Scientist: The target is an acyl-CoA thioesterase from Actinomycetes, possibly just one domain: MGFTHRVRVRYGDCDMQGVVFNANYLGFVDDAMDVWLRGVLGENYTEGFDYAVKKAGIEWVSPARHGEEIEVSPEVIRWGRTSFDVGVRLDVGDRAVCRAELTFVCIDHDSYRPIPVPEHVRAALS

The starting binder is a nanobody: EVQLLESGGGEVQPGGSLRLSCAASGFTFRDYLMHWYRQAPGKQREWVSTISRGGLTAYASSVKGRFTISRDNAKNTLYLQMSSLRAEDTAVYYCAKNELPGEASANPDYWGQGTLVTVKP

Where do they meet?

Colleague: The binder's CDR2 loop covers a hydrophobic patch around target Ala23 and Leu26 and hydrogen-bonds to Asp30 on the same helix. CDR1 and framework Trp47 share that patch, while CDR3 reaches target Phe21. Numbering runs sequentially along each chain, without an antibody scheme. All structures and outcomes here are computed predictions rather than measurements.

Scientist: What does isoleucine in place of the binder's Ala58, in CDR2, do?

Colleague: It is far inferior to the start by the score. Alanine rests against target Leu26 and Trp60, whereas isoleucine leaves the binder without a reliable predicted placement. A branched side chain may be too bulky here. The start remains the running best.

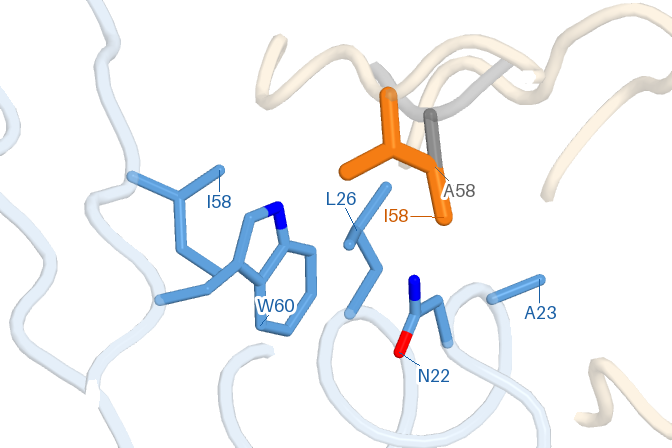
Isoleucine (orange) in place of binder Ala58 (gray), with target residues including Leu26 and Trp60 in blue. Dashes in these pictures mark polar contacts in a single prediction; the text goes by what most predictions agree on, which may be fewer bonds.

Scientist: And serine in place of Leu33, in CDR1?

Colleague: That is inferior by the score, so leucine stays. Leucine lies against target Leu26 and Gly27, while serine only grazes Asp30, probably leaving the hydrophobic patch less well covered.

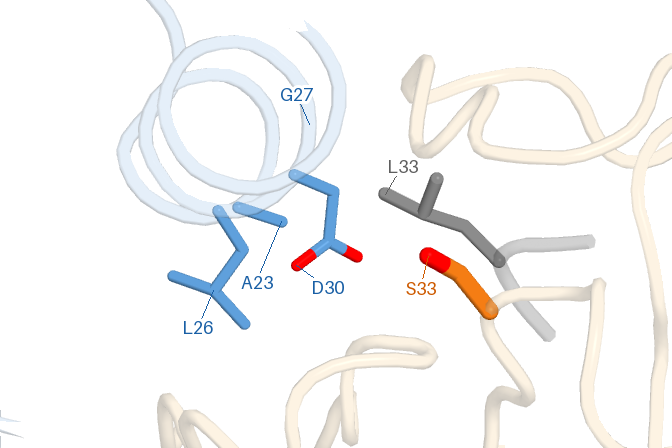
Serine in place of binder Leu33, with target Leu26, Gly27 and Asp30.

Scientist: What about alanine in place of Gly54 with leucine in place of Ala58, both in CDR2?

Colleague: The pair is far inferior by the score and is dropped. Gly54's backbone hydrogen-bonds to target Asp30, and Ala58 meets Leu26 and Trp60, but the variant's contacts are uncertain. Crowding at 58 is plausible, though neither substitution is isolated.

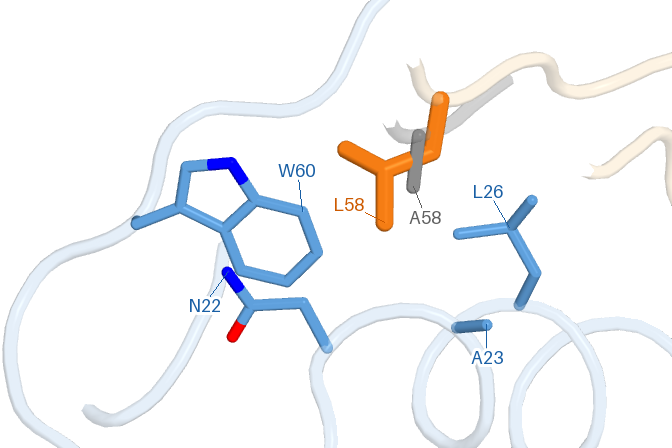
Leucine in place of binder Ala58, with target Leu26 and Trp60.

Scientist: Tryptophan in place of Leu33, plus tyrosine in place of CDR2's Gly55?

Colleague: By the score, this is far inferior, and the start stands. Originally Leu33 covers the target helix and Gly55 skims target Ala56. With both aromatic rings, no dependable complex emerges, so either could be responsible.

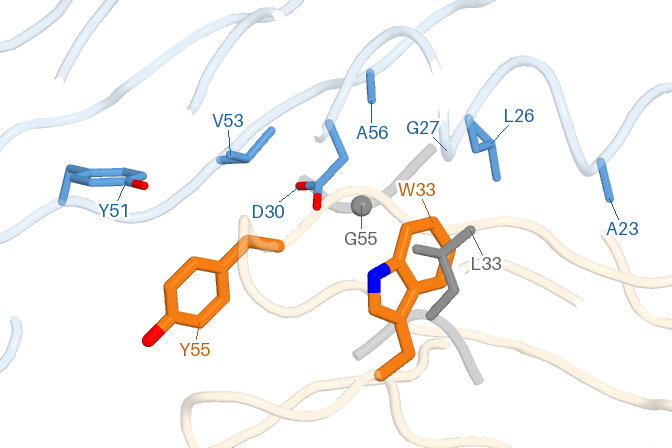
Tryptophan and tyrosine in place of binder Leu33 and Gly55, with target Leu26, Gly27, Val53 and Ala56.

Scientist: How does methionine in place of Gly55 fare?

Colleague: It is far superior by the score and becomes the running best. Where glycine hardly reaches target Ala56, methionine packs against Val53 on a target strand. In CDR3, binder Ala104 also gains packing and a backbone hydrogen bond with target Asn24. A flexible hydrophobic side chain may help the whole binder settle.

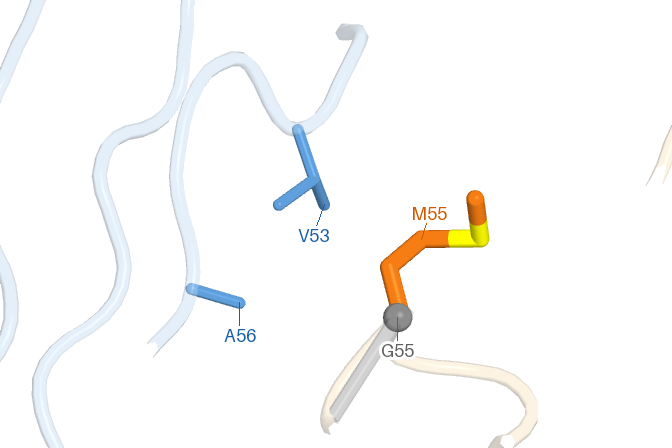
Methionine in place of binder Gly55, with target Val53 and Ala56.

Scientist: Next, arginine in place of Gly54 and aspartate in place of Ala58?

Colleague: This round is about level by the score, and neither is kept. Arginine retains the backbone bond to target Asp30 and adds a salt bridge to it, packing on target Met33 and a hydrogen bond to Tyr45. Aspartate still meets target Leu26 and Trp60, but binder Ser105 loses a backbone bond to target Asn24. Gains and costs may cancel.

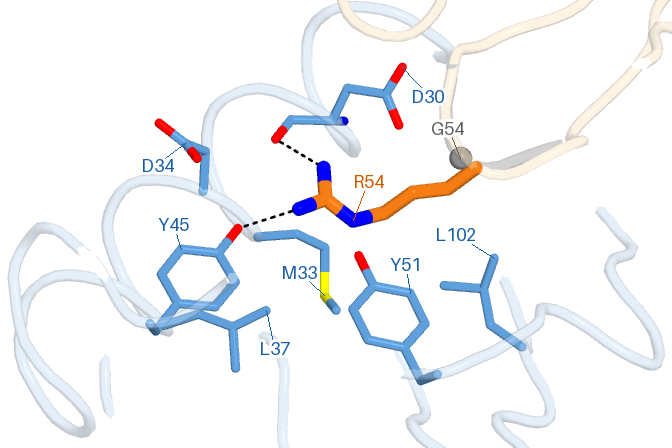
Arginine in place of binder Gly54, with target Asp30, Met33 and Tyr45.

Scientist: Suppose arginine in place of Gly54 comes with methionine in place of Leu33?

Colleague: That combination is superior by the score, and both carry forward. Methionine covers target Leu26 and Gly27 as leucine does. Arginine trades glycine's backbone bond for salt bridges to target Asp30 and Asp50, hydrogen bonds to Tyr45 and Tyr51, and backbone pairing with Val53. Binder Arg30 gains target His109, although binder Ser52 and Arg53 lose hydrogen bonds to Asp30. Positive charge plausibly suits this acidic spot, but the credit belongs to the pair.

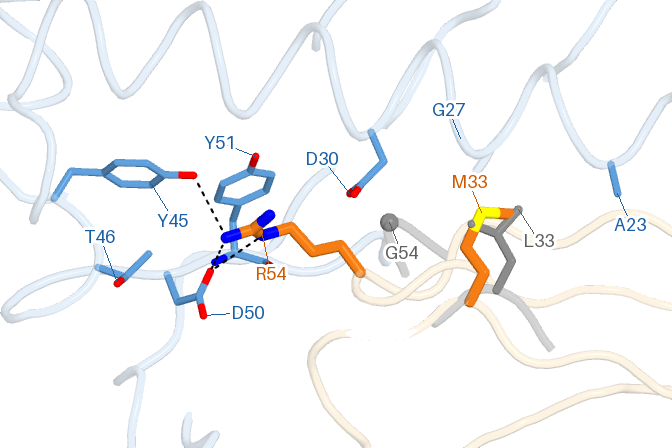
Arginine and methionine in place of binder Gly54 and Leu33, with target Gly27, Asp30, Asp50 and Tyr51.

Scientist: What of tyrosine in place of Ala104, in CDR3?

Colleague: It is far inferior by the score, so alanine remains. Both pack against target Ala23 and Asn24. Tyrosine also reaches Gly27 but loses the backbone hydrogen bond to Asn24, suggesting that its ring displaces the loop.

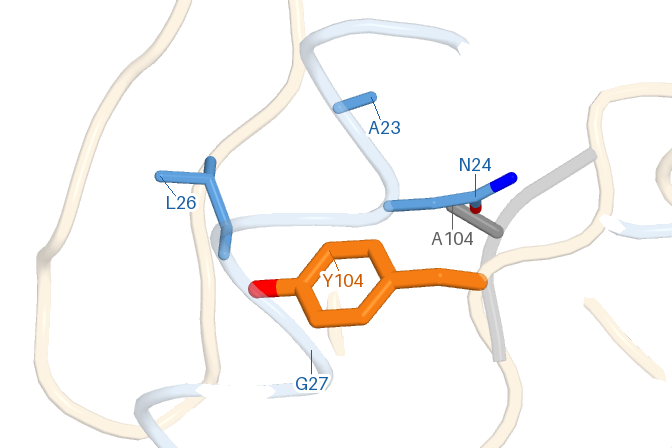
Tyrosine in place of binder Ala104, with target Ala23, Asn24 and Gly27.

Scientist: And tryptophan in place of Ala58, with isoleucine in place of CDR3's Ser105?

Colleague: Together they are far inferior by the score and are discarded. Ala58 sits against target Leu26, and Ser105 brushes Gly12, Phe21 and Asn24. The variant cannot be placed with confidence. Bulk at 58 is again suspect, though isoleucine may contribute.

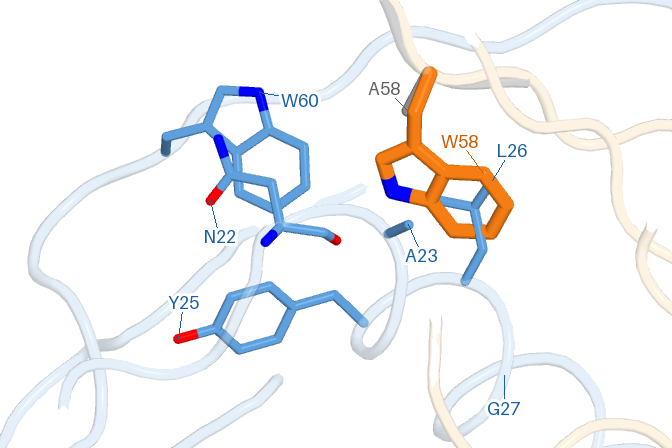
Tryptophan in place of binder Ala58, overlaid on the earlier design's pose, with target Leu26 and Trp60.

Scientist: How about glycine in place of Arg54 and serine in place of Glu103, in CDR3?

Colleague: The result is far inferior by the score, leaving the running best unchanged. Arginine's network shrinks to a backbone bond with target Asp30, and binder Arg30 loses target His109, although Ser52 and Arg53 regain their bonds to Asp30. Position 103 only grazes target Asn24 either way, so losing arginine seems the likelier cause.

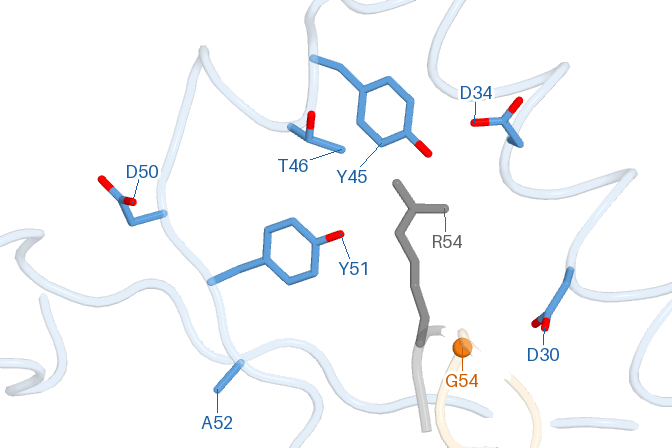
Glycine in place of binder Arg54, with target Asp30, Tyr45, Asp50 and Tyr51.

Scientist: And glycine in place of Arg54 with aspartate in place of the binder's Met33?

Colleague: Also far inferior by the score, and neither stays. Arginine's salt bridges and the contact with target His109 vanish, while aspartate swaps hydrophobic packing for a negative charge near target Asp30. The binder shifts, its Arg53 now pairing with target Asp31. Repulsion probably compounds the losses.

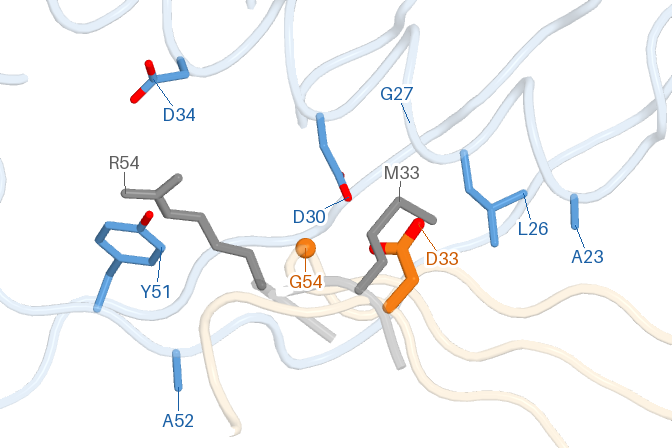
Glycine and aspartate in place of binder Arg54 and Met33, with target Leu26, Gly27 and Asp30.

Scientist: What happens with tyrosine in place of Arg53, in CDR2?

Colleague: It is inferior by the score, so arginine is retained. Tyrosine packs on target Asp30 and bonds to it through its backbone, but cannot replace the salt bridges to Asp30 and Asp34. Binder Ser52 regains contacts while Arg30 loses target His109. Charge appears to matter here too.

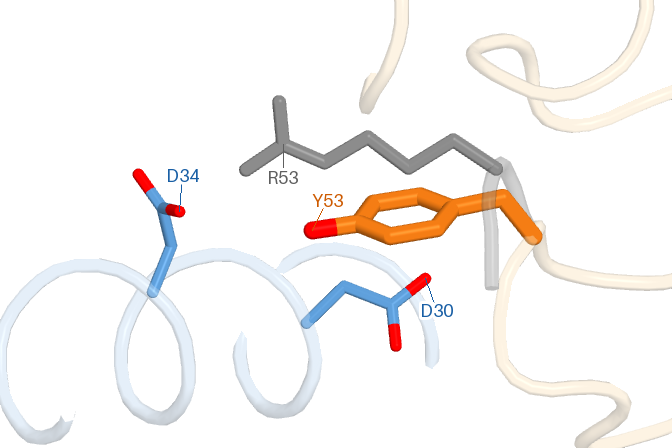
Tyrosine in place of binder Arg53, with target Asp30 and Asp34.

Scientist: Methionine in place of Thr50, in the same loop?

Colleague: By the score, that substitution is far inferior and is set aside. Threonine nestles against target Ala23 and Leu26, whereas methionine yields no trustworthy arrangement. There may be no room for a longer side chain.

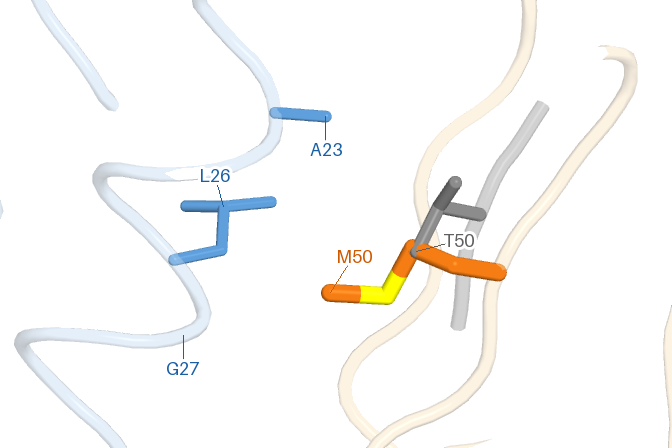
Methionine in place of binder Thr50, with target Ala23 and Leu26.

Scientist: What about lysine in place of Arg54 and leucine in place of CDR3's Ala106?

Colleague: This pair is superior by the score and becomes the running best. Lysine keeps the salt bridge to target Asp50 and the contacts with Tyr51 and Val53, loses Tyr45, and exchanges the Asp30 salt bridge for packing and a backbone bond. Leucine lies against target Asp15 and Phe21, where alanine only skims Phe21. Binder Ser52 and Arg53 recover hydrogen bonds to Asp30, though Arg53 loses target Asp34. Fuller hydrophobic coverage, a better seated CDR2, or both could explain the gain.

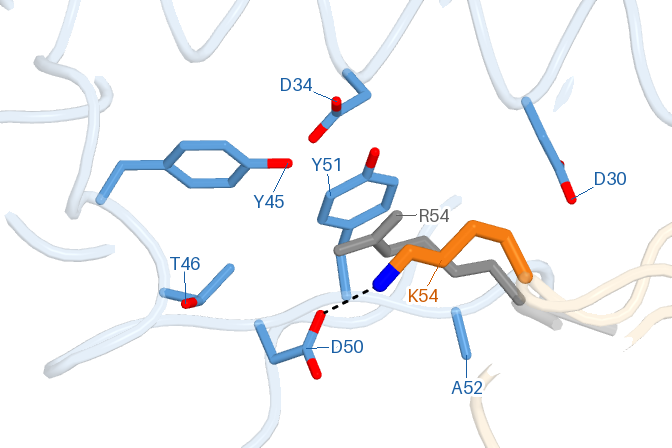
Lysine in place of binder Arg54, with target Asp30, Asp50 and Tyr51.

Scientist: Within CDR3, serine in place of Gly102 and lysine in place of Glu103?

Colleague: The round is roughly even by the score, so neither is adopted. The original residues scarcely touch the target. Serine packs on target Gly27 and hydrogen-bonds to Asp31, while lysine bonds to Gly12's backbone and forms a salt bridge with Asp13. The contacts do not explain the lack of gain.

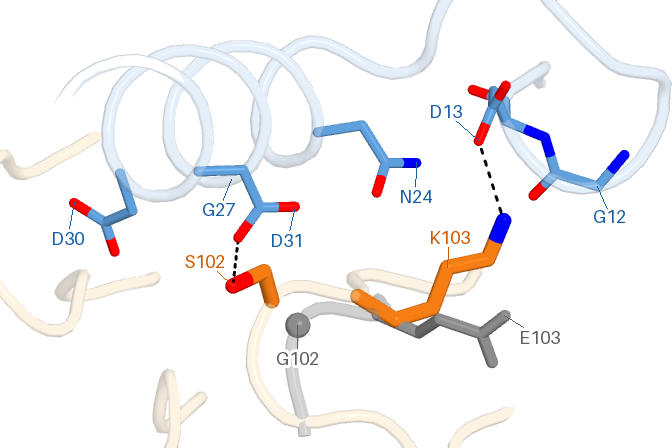
Serine and lysine in place of binder Gly102 and Glu103, with target Gly12, Asp13, Gly27 and Asp31.

Scientist: And tryptophan in place of Thr50?

Colleague: It is far inferior by the score, and threonine stays. Its fit against target Ala23 and Leu26 gives way to an uncertain placement. As with methionine, the side chain is probably too large.

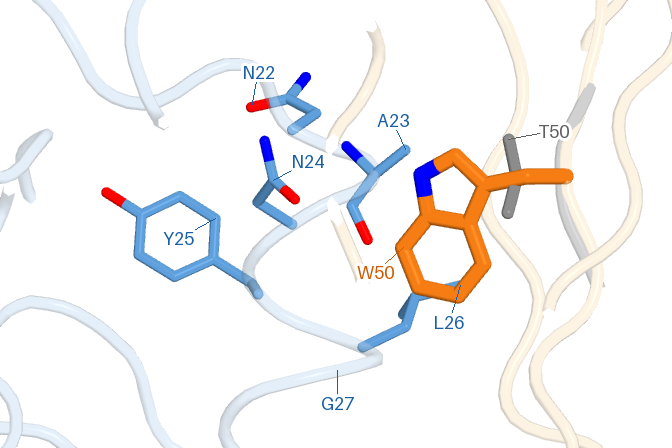
Tryptophan in place of binder Thr50, overlaid on the earlier design's pose, with target Ala23 and Leu26.

Scientist: Which design comes out best overall?

Colleague: The one carrying Met33, Lys54, Met55 and Leu106. It is far superior to the start by the score, with a confidently predicted interface: EVQLLESGGGEVQPGGSLRLSCAASGFTFRDYMMHWYRQAPGKQREWVSTISRKMLTAYASSVKGRFTISRDNAKNTLYLQMSSLRAEDTAVYYCAKNELPGEASLNPDYWGQGTLVTVKP

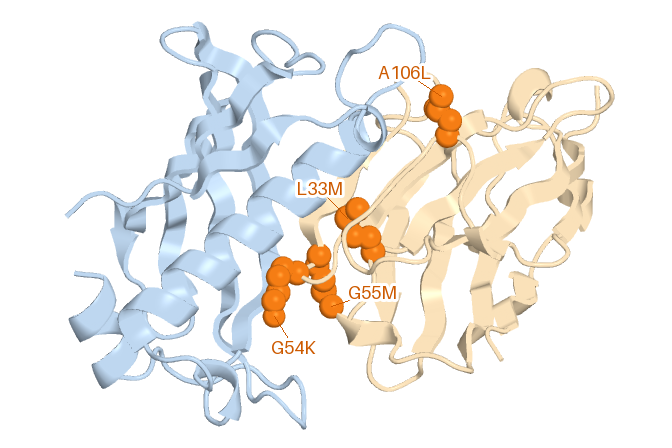
The final complex, with the target pale blue, the binder pale orange and side chains that differ from the start as orange spheres.

Scientist: So what does this target want from a binder?

Colleague: The predictions favor a close hydrophobic fit around target Ala23 and Leu26, supplied by binder Trp47, Leu56, leucine or methionine at 33, and compact residues at 50 and 58. Methionine at 55, which ends up against target Ala52, is the only substitution shown to help on its own.

They also favor positive side chains at binder 53 and 54, facing target Asp30, Asp31 and Asp50, with binder Ser52 bonding to Asp30 and Arg30 reaching target His109. In CDR3, they favor alanine at 104, preserving its backbone bond to target Asn24, and possibly leucine at 106 against Phe21.

The things to avoid are bulk at binder 50, 58 or 104, a small polar or acidic residue at 33, and loss of CDR2's positive charges. Extra polar contacts alone do not guarantee stronger predicted binding.